The target is a cupin domain-containing protein from Pseudomonadota.

Target sequence: MAMVGTELKALRTRRGLGLRELAARSGVSHSAISLIERERMSPSVDTLGAILGALGTTLSSFFAELESGQPSRPFYRADELVEIGRPDRVSYRLVGMDYPNRRMLMLAERYAPGAATEASVTHRAEEAGIVTRGAVEVTVGERQAVLRAGDAYYFDSQQPHRFRNVDPGVSEIVSAITPPTY

Starting binder sequence: DPLIRSLRPYIRELRRELARVQEDGPAHEVAEVFTELQSAEGLLRFAKREARRRDGDDDDDDDDDDD

Co-folded model of the target and the binder:
Amino acid sequence: MAMVGTELKALRTRRGLGLRELAARSGVSHSAISLIERERMSPSVDTLGAILGALGTTLSSFFAELESGQPSRPFYRADELVEIGRPDRVSYRLVGMDYPNRRMLMLAERYAPGAATEASVTHRAEEAGIVTRGAVEVTVGERQAVLRAGDAYYFDSQQPHRFRNVDPGVSEIVSAITPPTY
Amino acid sequence: DPLIRSLRPYIRELRRELARVQEDGPAHEVAEVFTELQSAEGLLRFAKREARRRDGDDDDDDDDDDD
């Protein structure tokens, strides 16, 4: 199990940065970074974030490295999918929450009657999915279609997009997004 | 411990944001906030364990229910 300062030093070293260069990039003093790396000083989350940003990484990636030590696994049972959504509206059950260095986001989605989503911010990604149950109205930019079981979509997420369950019951989608959102 | 103290309000804000995006946000927004929250919560548990090991039991004990 790695310690916060030890992992920060490892990351800086892998990126080939000296303490002075990291200090210049992060705005955190050379001496503070040195103390943090040697486990003599605990950073605030803001200080940690500034250092990680200067190293070109995120808190989630950093924490994944702190916990790293288990090999990836190829199989997930249904009860190992992680619910990240809201089951009474739109359930998103994520495949491989613990998979290291994910390059895709894959979900089992379930839409309650009347449930809808709307992208408030577009992202640089591709999204694709297959409707496996019910009927979902999908809007991408100015284009719209009702997709039923067996129908699919594929689009650039930089376009505005919406999903709305138009079935009187539940609708379901198996979907993928790449690159992942962290 | 500065990390522990700063993580608590950060986690509270992330929980509020998660609730907002879960209402009608798209999958990638929900995944982003969920992942950041899990990482922050995990880091808090990690930091609390490290502080206890280093100094015995001088760290904050009132967050045991966050998990």

Every structure here, and every gain, loss or lack of change in binding, is computed rather than measured.

## Round 1: Positions 35 and 39

The starting design is the first parent, the best design so far. In its second helix, the substitutions are threonine 35 to isoleucine and serine 39 to alanine. Thr35 rests against target Tyr182, and Ser39 against target Ser60.

Computed binding goes up, and both are carried forward. Ile35 adds target Met97 to its contacts and Ala39 adds target Leu59. Nonpolar side chains probably suit these greasy neighbours better than hydroxyls do, though neither substitution can be credited alone.

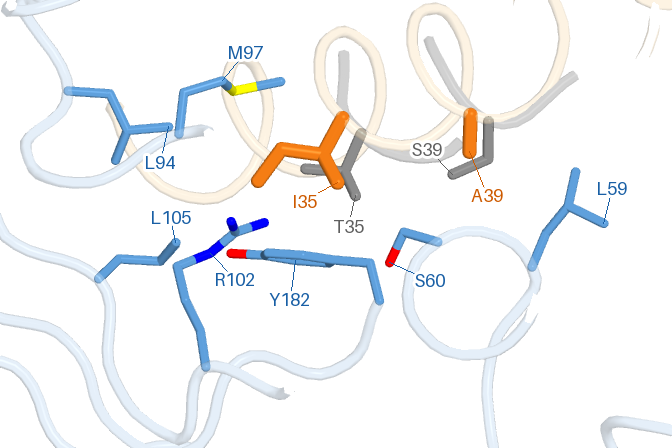
Threonine 35 to isoleucine and serine 39 to alanine, with old side chains gray, new ones orange, and target residues including Leu59, Met97 and Tyr182 blue. These views use one predicted model apiece and draw its polar contacts as dashes; the text counts only contacts that most of the models share.

## Round 2: Positions 29 and 50

Next come glutamate 29 to histidine and glutamate 50 to aspartate. Glu29 hydrogen-bonds to target Ser120, while Glu50 only grazes target Met3.

The predicted effect is neutral, so the parent stays. His29 has no lasting partner, and Asp50 remains marginal. The bonds to Ser120 seem dispensable, perhaps because water can replace them.

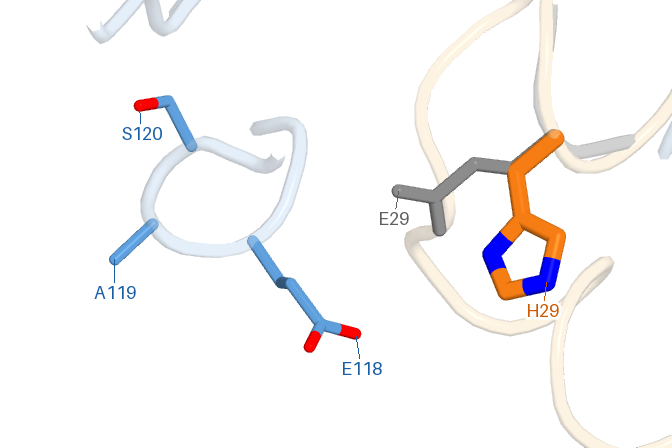
Glutamate 29 to histidine, beside target Glu118, Ala119 and Ser120.

## Round 3: Positions 2 and 28

This round changes proline 2 to valine and histidine 28 to serine. Pro2 touches target Ser42; His28 lies against target His123 and hydrogen-bonds to Glu127.

Computed binding holds level, and neither is kept. Val2 extends to target Pro43 and Ser44, while Ser28 bonds through its backbone to target Thr181. The new contacts may offset the histidine's, or both sets may matter little.

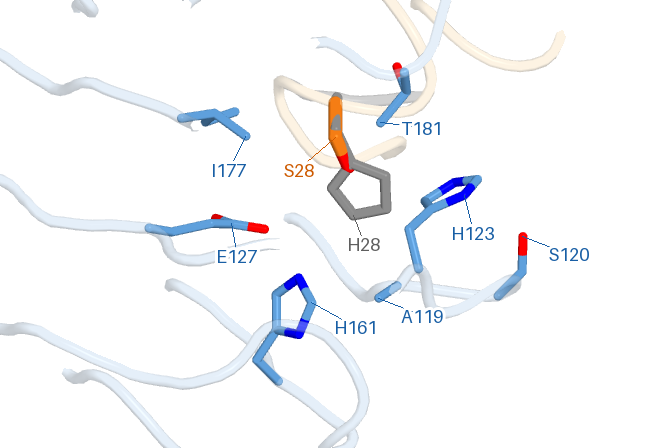
Histidine 28 to serine, near target His123, Glu127 and Thr181.

## Round 4: Positions 1, 10 and 38

The substitutions are aspartate 1 to glutamate, tyrosine 10 to alanine and glutamine 38 to tryptophan. On the target, Asp1 hydrogen-bonds to Ser42, Tyr10 covers Val45 and Gln38 meets Met97.

The set is predicted to destabilize the complex and is dropped. Glu1 keeps its bond and Trp38 adds target Ser60 and Phe63, but Ala10 hardly reaches Val45. Uncovering that hydrophobic residue may cost more than the tryptophan returns.

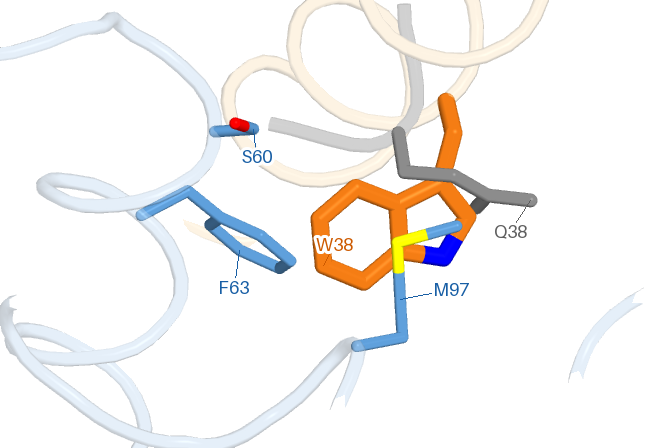
Glutamine 38 to tryptophan, with target Ser60, Phe63 and Met97.

## Round 5: Positions 2 and 6

Proline 2 to alanine is paired with serine 6 to lysine. Pro2 sits on target Ser42; Ser6 nestles against target Ser44 and Val45, hydrogen-bonding to the latter's backbone.

Computed binding goes down, leaving the parent in place. Neither new residue holds a contact, and binder residues 1 and 3 lose their hydrogen bonds to the target. A long lysine probably cannot fit where serine did, loosening the start of the first helix.

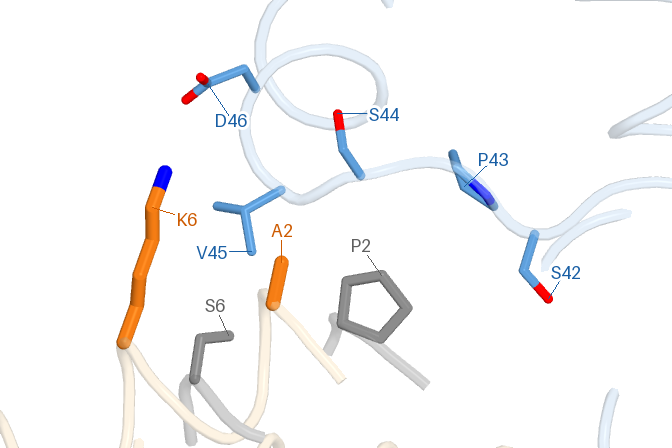
Serine 6 to lysine and proline 2 to alanine, along target Ser42 to Asp46.

## Round 6: Positions 7 and 24

Here the changes are leucine 7 to valine and aspartate 24 to glutamate. Leu7 touches target Val45, and Asp24 pairs backbone to backbone with target Glu118.

The predicted effect is negative, and both are discarded. Each interaction survives, while binder Leu43 moves from target Phe63 to Leu59. The contacts offer no clear explanation, though valine's poorer fit to helical geometry could contribute.

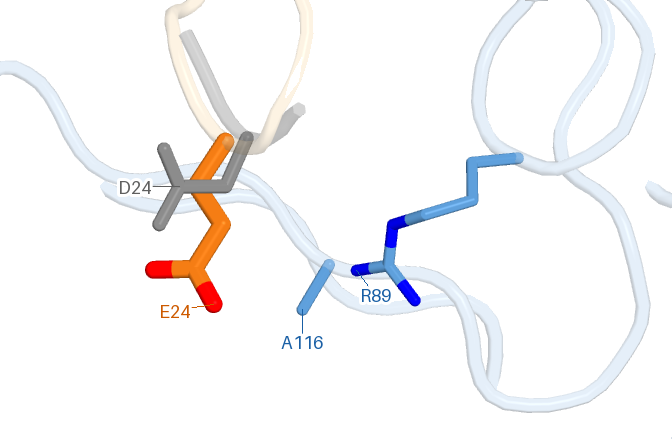
Aspartate 24 to glutamate, near target Arg89 and Ala116.

## Round 7: Positions 36 and 43

The second helix takes glutamate 36 to tryptophan and leucine 43 to methionine. The old residues contact target Leu59 and Phe63, respectively.

Computed binding goes down, so the parent stands. Yet Trp36 adds target Tyr182, and Met43 adds target Phe62 and Leu66. These contacts do not explain the decline; touching more residues need not mean fitting better.

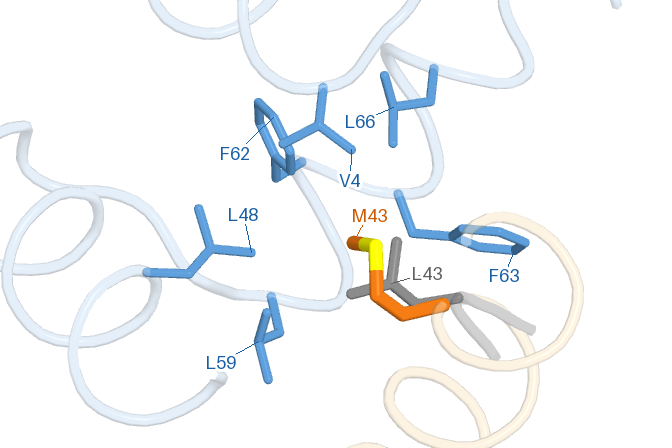
Leucine 43 to methionine, among target Leu59, Phe62, Phe63 and Leu66.

## Round 8: Positions 6, 23 and 34

This round combines serine 6 to alanine, glutamate 23 to methionine and phenylalanine 34 to threonine. Ser6 bonds to the backbone of target Val45, Glu23 forms salt bridges with target Arg86 and Arg89, and Phe34 lies across target Val82, Ile84 and Met97.

The predicted effect is strongly negative, and nothing is kept. Ala6 lacks the hydroxyl for its bond, Met23 has only a backbone bond to Arg89, and Thr34 reaches only Ile84. Polar, charged and hydrophobic interactions are lost together, and any could contribute.

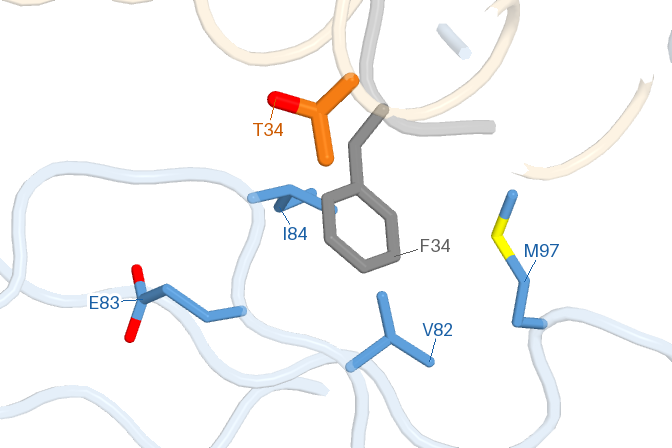
Phenylalanine 34 to threonine, facing target Val82, Ile84 and Met97.

## Round 9: Positions 22, 28, 46 and 53

The substitutions are glutamine 22 to arginine, histidine 28 to glutamine, phenylalanine 46 to histidine and arginine 53 to alanine. Gln22 contacts target residues 84 to 86, His28 meets target His123 and Glu127, and Phe46 touches target Met3, Val4 and Leu66. Arg53 has no steady partner.

Together they are predicted to stabilize the complex, giving a new parent. Arg22 adds a bond to the backbone of target Gly85, and Gln28 hydrogen-bonds to target Thr122, Glu127, Ser157 and Thr181. His46 keeps Leu66 while bonding to target Glu67 and the backbone of Ala2, and Ala53 brushes target Met1. Better polar pairing is a plausible reason, but no single substitution is isolated.

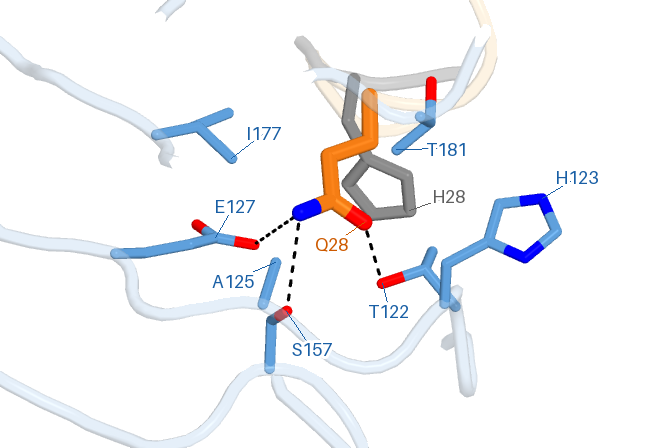
Histidine 28 to glutamine, among target Thr122, Glu127, Ser157 and Thr181.

## Round 10: Positions 24, 29 and 50

Aspartate 24 to glycine joins glutamate 29 to arginine and glutamate 50 to methionine. Asp24 pairs with the backbone of target Glu118, and Glu29 skims target Ser120 and Thr122. Glu50 contacts target Met1, Met3 and Val4, bonding to the Val4 backbone, but lies near the like-charged target Glu39.

Computed binding is essentially unchanged, as is the parent. Gly24 keeps the backbone bond, Arg29 finds no partner, and Met50 retains both methionines. Relief of charge repulsion may balance the lost hydrogen bond.

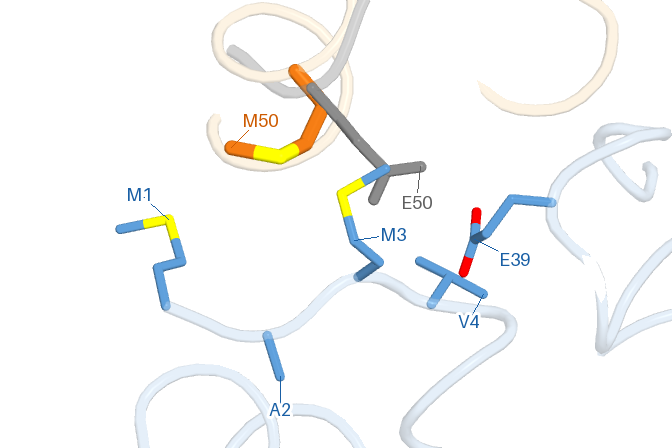
Glutamate 50 to methionine, near target Met1, Met3, Val4 and Glu39.

## Round 11: Positions 2, 7 and 50

The changes are proline 2 to isoleucine, leucine 7 to phenylalanine and glutamate 50 to alanine. The old residues meet target Ser42, Val45 and the amino terminus, respectively.

This combination is predicted to destabilize the complex and is set aside. Ile2 and Phe7 reach more of the target, while Ala50 keeps only Met3. Binder Leu3 loses target Val45 and its backbone bond to Pro43, suggesting that bulkier neighbours displace it.

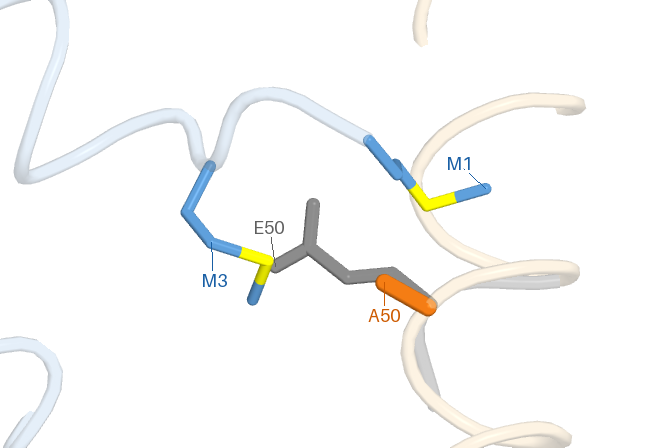
Glutamate 50 to alanine, by target Met1 and Met3, with the old binder overlaid on the new pose.

## Round 12: Positions 34, 50 and 66

This round tries phenylalanine 34 to tyrosine, glutamate 50 to methionine and aspartate 66 to serine. Phe34 covers target Val82, Ile84 and Met97, Glu50 holds the target's amino terminus, and Asp66 has no lasting contact.

The predicted effect is negligible, and the parent remains. Tyr34 keeps Val82 and Met97, Met50 makes only glancing contact, and Ser66 stays free. An aromatic ring at 34 probably preserves the useful packing.

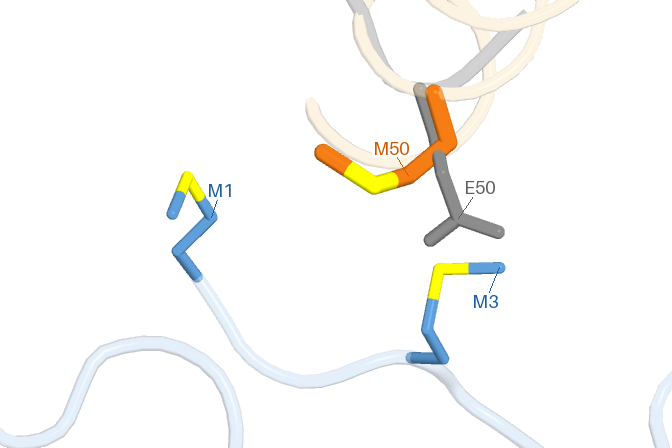
Glutamate 50 to methionine, by target Met1 and Met3, with the old binder overlaid on the new pose.

## Round 13: Positions 29, 34 and 50

Glutamate 29 to arginine now accompanies phenylalanine 34 to tyrosine and glutamate 50 to methionine. In the parent, these positions respectively skim target Ser120 and Thr122, cover the Val82 patch and hold the target's amino terminus.

Computed binding scarcely moves, so none is adopted. Tyr34 keeps the patch, Met50 touches target Met1 and Met3, and Arg29 forms a salt bridge with target Glu118. That bridge brings no evident net benefit, possibly because pairing charges costs them hydration.

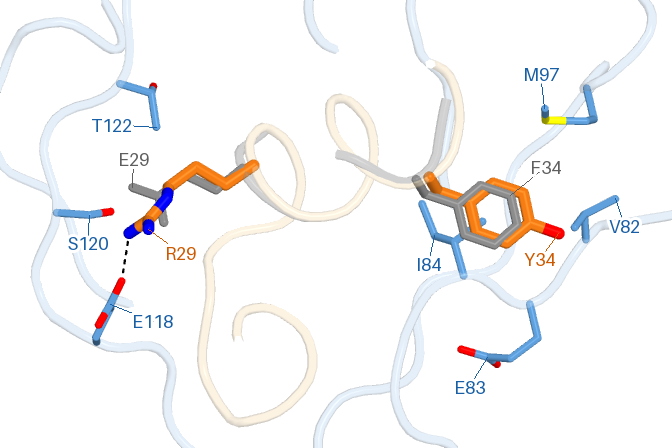
Phenylalanine 34 to tyrosine and glutamate 29 to arginine, with target Val82, Ile84, Met97 and Glu118.

## Round 14: Positions 28, 29 and 34

The substitutions are glutamine 28 to histidine, glutamate 29 to glutamine and phenylalanine 34 to tryptophan. Gln28 holds its hydrogen-bond network around target Glu127, Glu29 grazes target Ser120 and Thr122, and Phe34 spans target Val82, Ile84 and Met97.

The predicted effect is positive, and this becomes the parent. His28 rests on target Tyr182, Gln29 has no steady contact, and Trp34 covers Val82 and Met97. Nearby, binder Ala27 gains target Ile84 and binder Arg22 switches its bond to the backbone of target Glu83. The larger ring may help reseat this region, but the contacts do not settle the cause. The Gln28 network is evidently not essential.

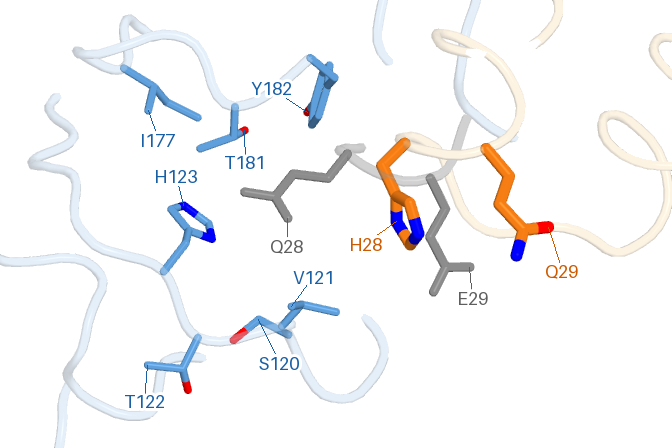
Glutamine 28 to histidine and glutamate 29 to glutamine, near target Ser120, Thr122 and Tyr182.

## Round 15: Positions 6, 31 and 49

Serine 6 to alanine comes with alanine 31 to methionine and arginine 49 to aspartate. Ser6 bonds to the backbone of target Val45, Ala31 sits against target Met97 and Tyr182, and Arg49 touches target Met1.

Computed binding goes down sharply, and the parent is retained. The binder cannot be placed reliably, so its new contacts are unknown. Losing the serine's bond and crowding position 31 are both possible causes.

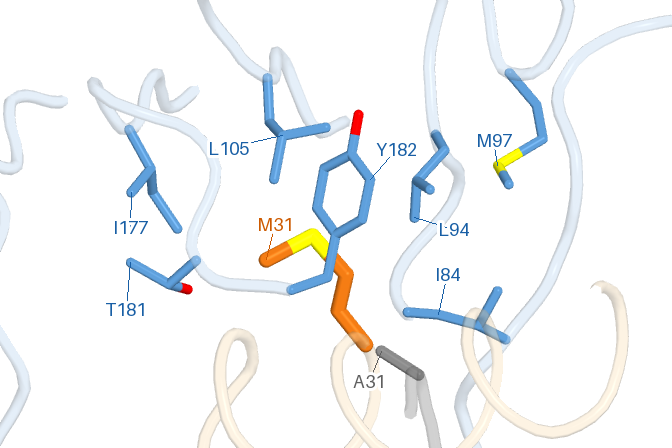
Alanine 31 to methionine, among target Met97, Leu105 and Tyr182.

## Round 16: Positions 7 and 28

The pair here is leucine 7 to arginine and histidine 28 to phenylalanine. Leu7 leans on target Val45, and His28 on target Tyr182.

It is predicted to destabilize the complex severely and is dropped. No trustworthy arrangement of the chains emerges. A charge beside hydrophobic Val45 is a reasonable suspect, although Phe28 cannot be cleared.

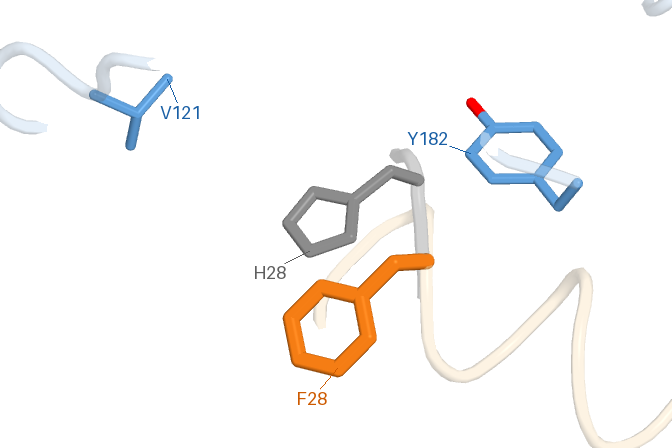
Histidine 28 to phenylalanine, with target Val121 and Tyr182.

## Round 17: Positions 22, 27, 31 and 49

The changes are arginine 22 to alanine, alanine 27 to asparagine, alanine 31 to valine and arginine 49 to threonine. On the target, Arg22 bonds to the Glu83 backbone, Ala27 touches Ile84, Ala31 meets Met97 and Tyr182, and Arg49 meets Met1.

The predicted effect is negative, so the parent stays. The binder shifts: Ala22 only brushes the target, Asn27 moves to target Thr117, and Val31 meets target Ile84, Tyr92, Leu105 and Leu107, while Thr49 keeps Met1. Larger residues at 27 and 31 may prevent the close approach that alanines allow.

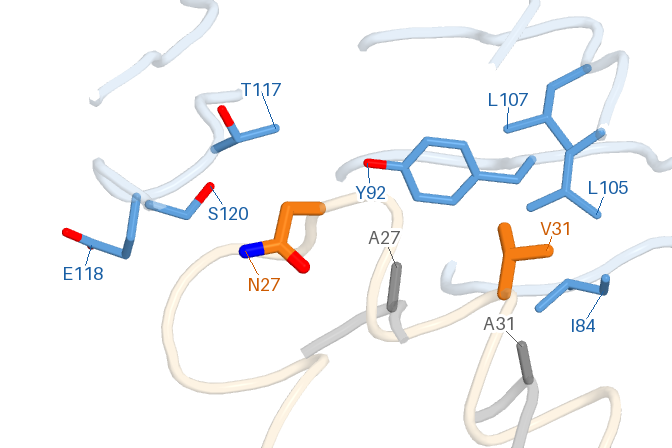
Alanine 31 to valine and alanine 27 to asparagine, near target Ile84, Tyr92, Leu105 and Thr117.

## What the predictions favor

The best design comes from round 14, with computed binding far above the start. It carries Arg22, Gln29, Trp34, Ile35, Ala39, His46 and Ala53, with the original His28 restored.

Final sequence: DPLIRSLRPYIRELRRELARVREDGPAHQVAEVWIELQAAEGLLRHAKREARARDGDDDDDDDDDDD

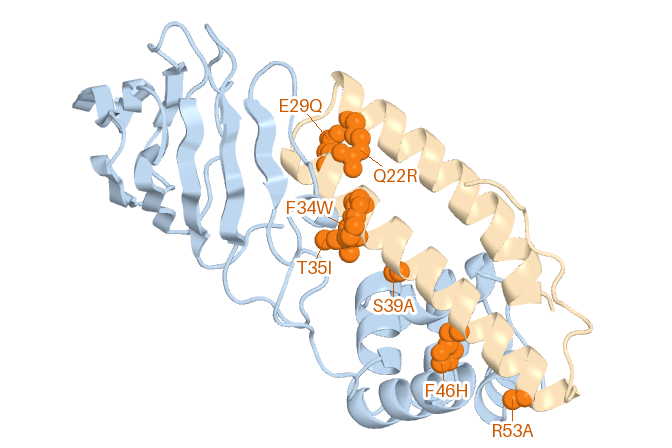
The final complex, with the target pale blue, the binder pale orange and side chains that differ from the start as orange spheres.

On the binder's first helix, the predictions favor Leu3, Leu7 and Tyr10 around target Val45, with a small hydrogen-bonding serine at 6. On the second, they favor an aromatic residue at 34 over target Val82 and Met97, a hydrophobic isoleucine at 35, and compact alanines at 27, 31 and 39. Binder His46 combines packing and hydrogen bonding at the target's amino terminus, while binder residues 22 to 25 bond to target Glu83 and Arg86, largely through backbone atoms. Binder positions 29 and 50 accept several side chains.

Because substitutions come in groups, these preferences are inferences. The predictions disfavor designs that replace Ser6 or Leu7, strip the ring from 10 or 34, or enlarge Ala31, and added bulk that gains new contacts often fails to raise computed binding.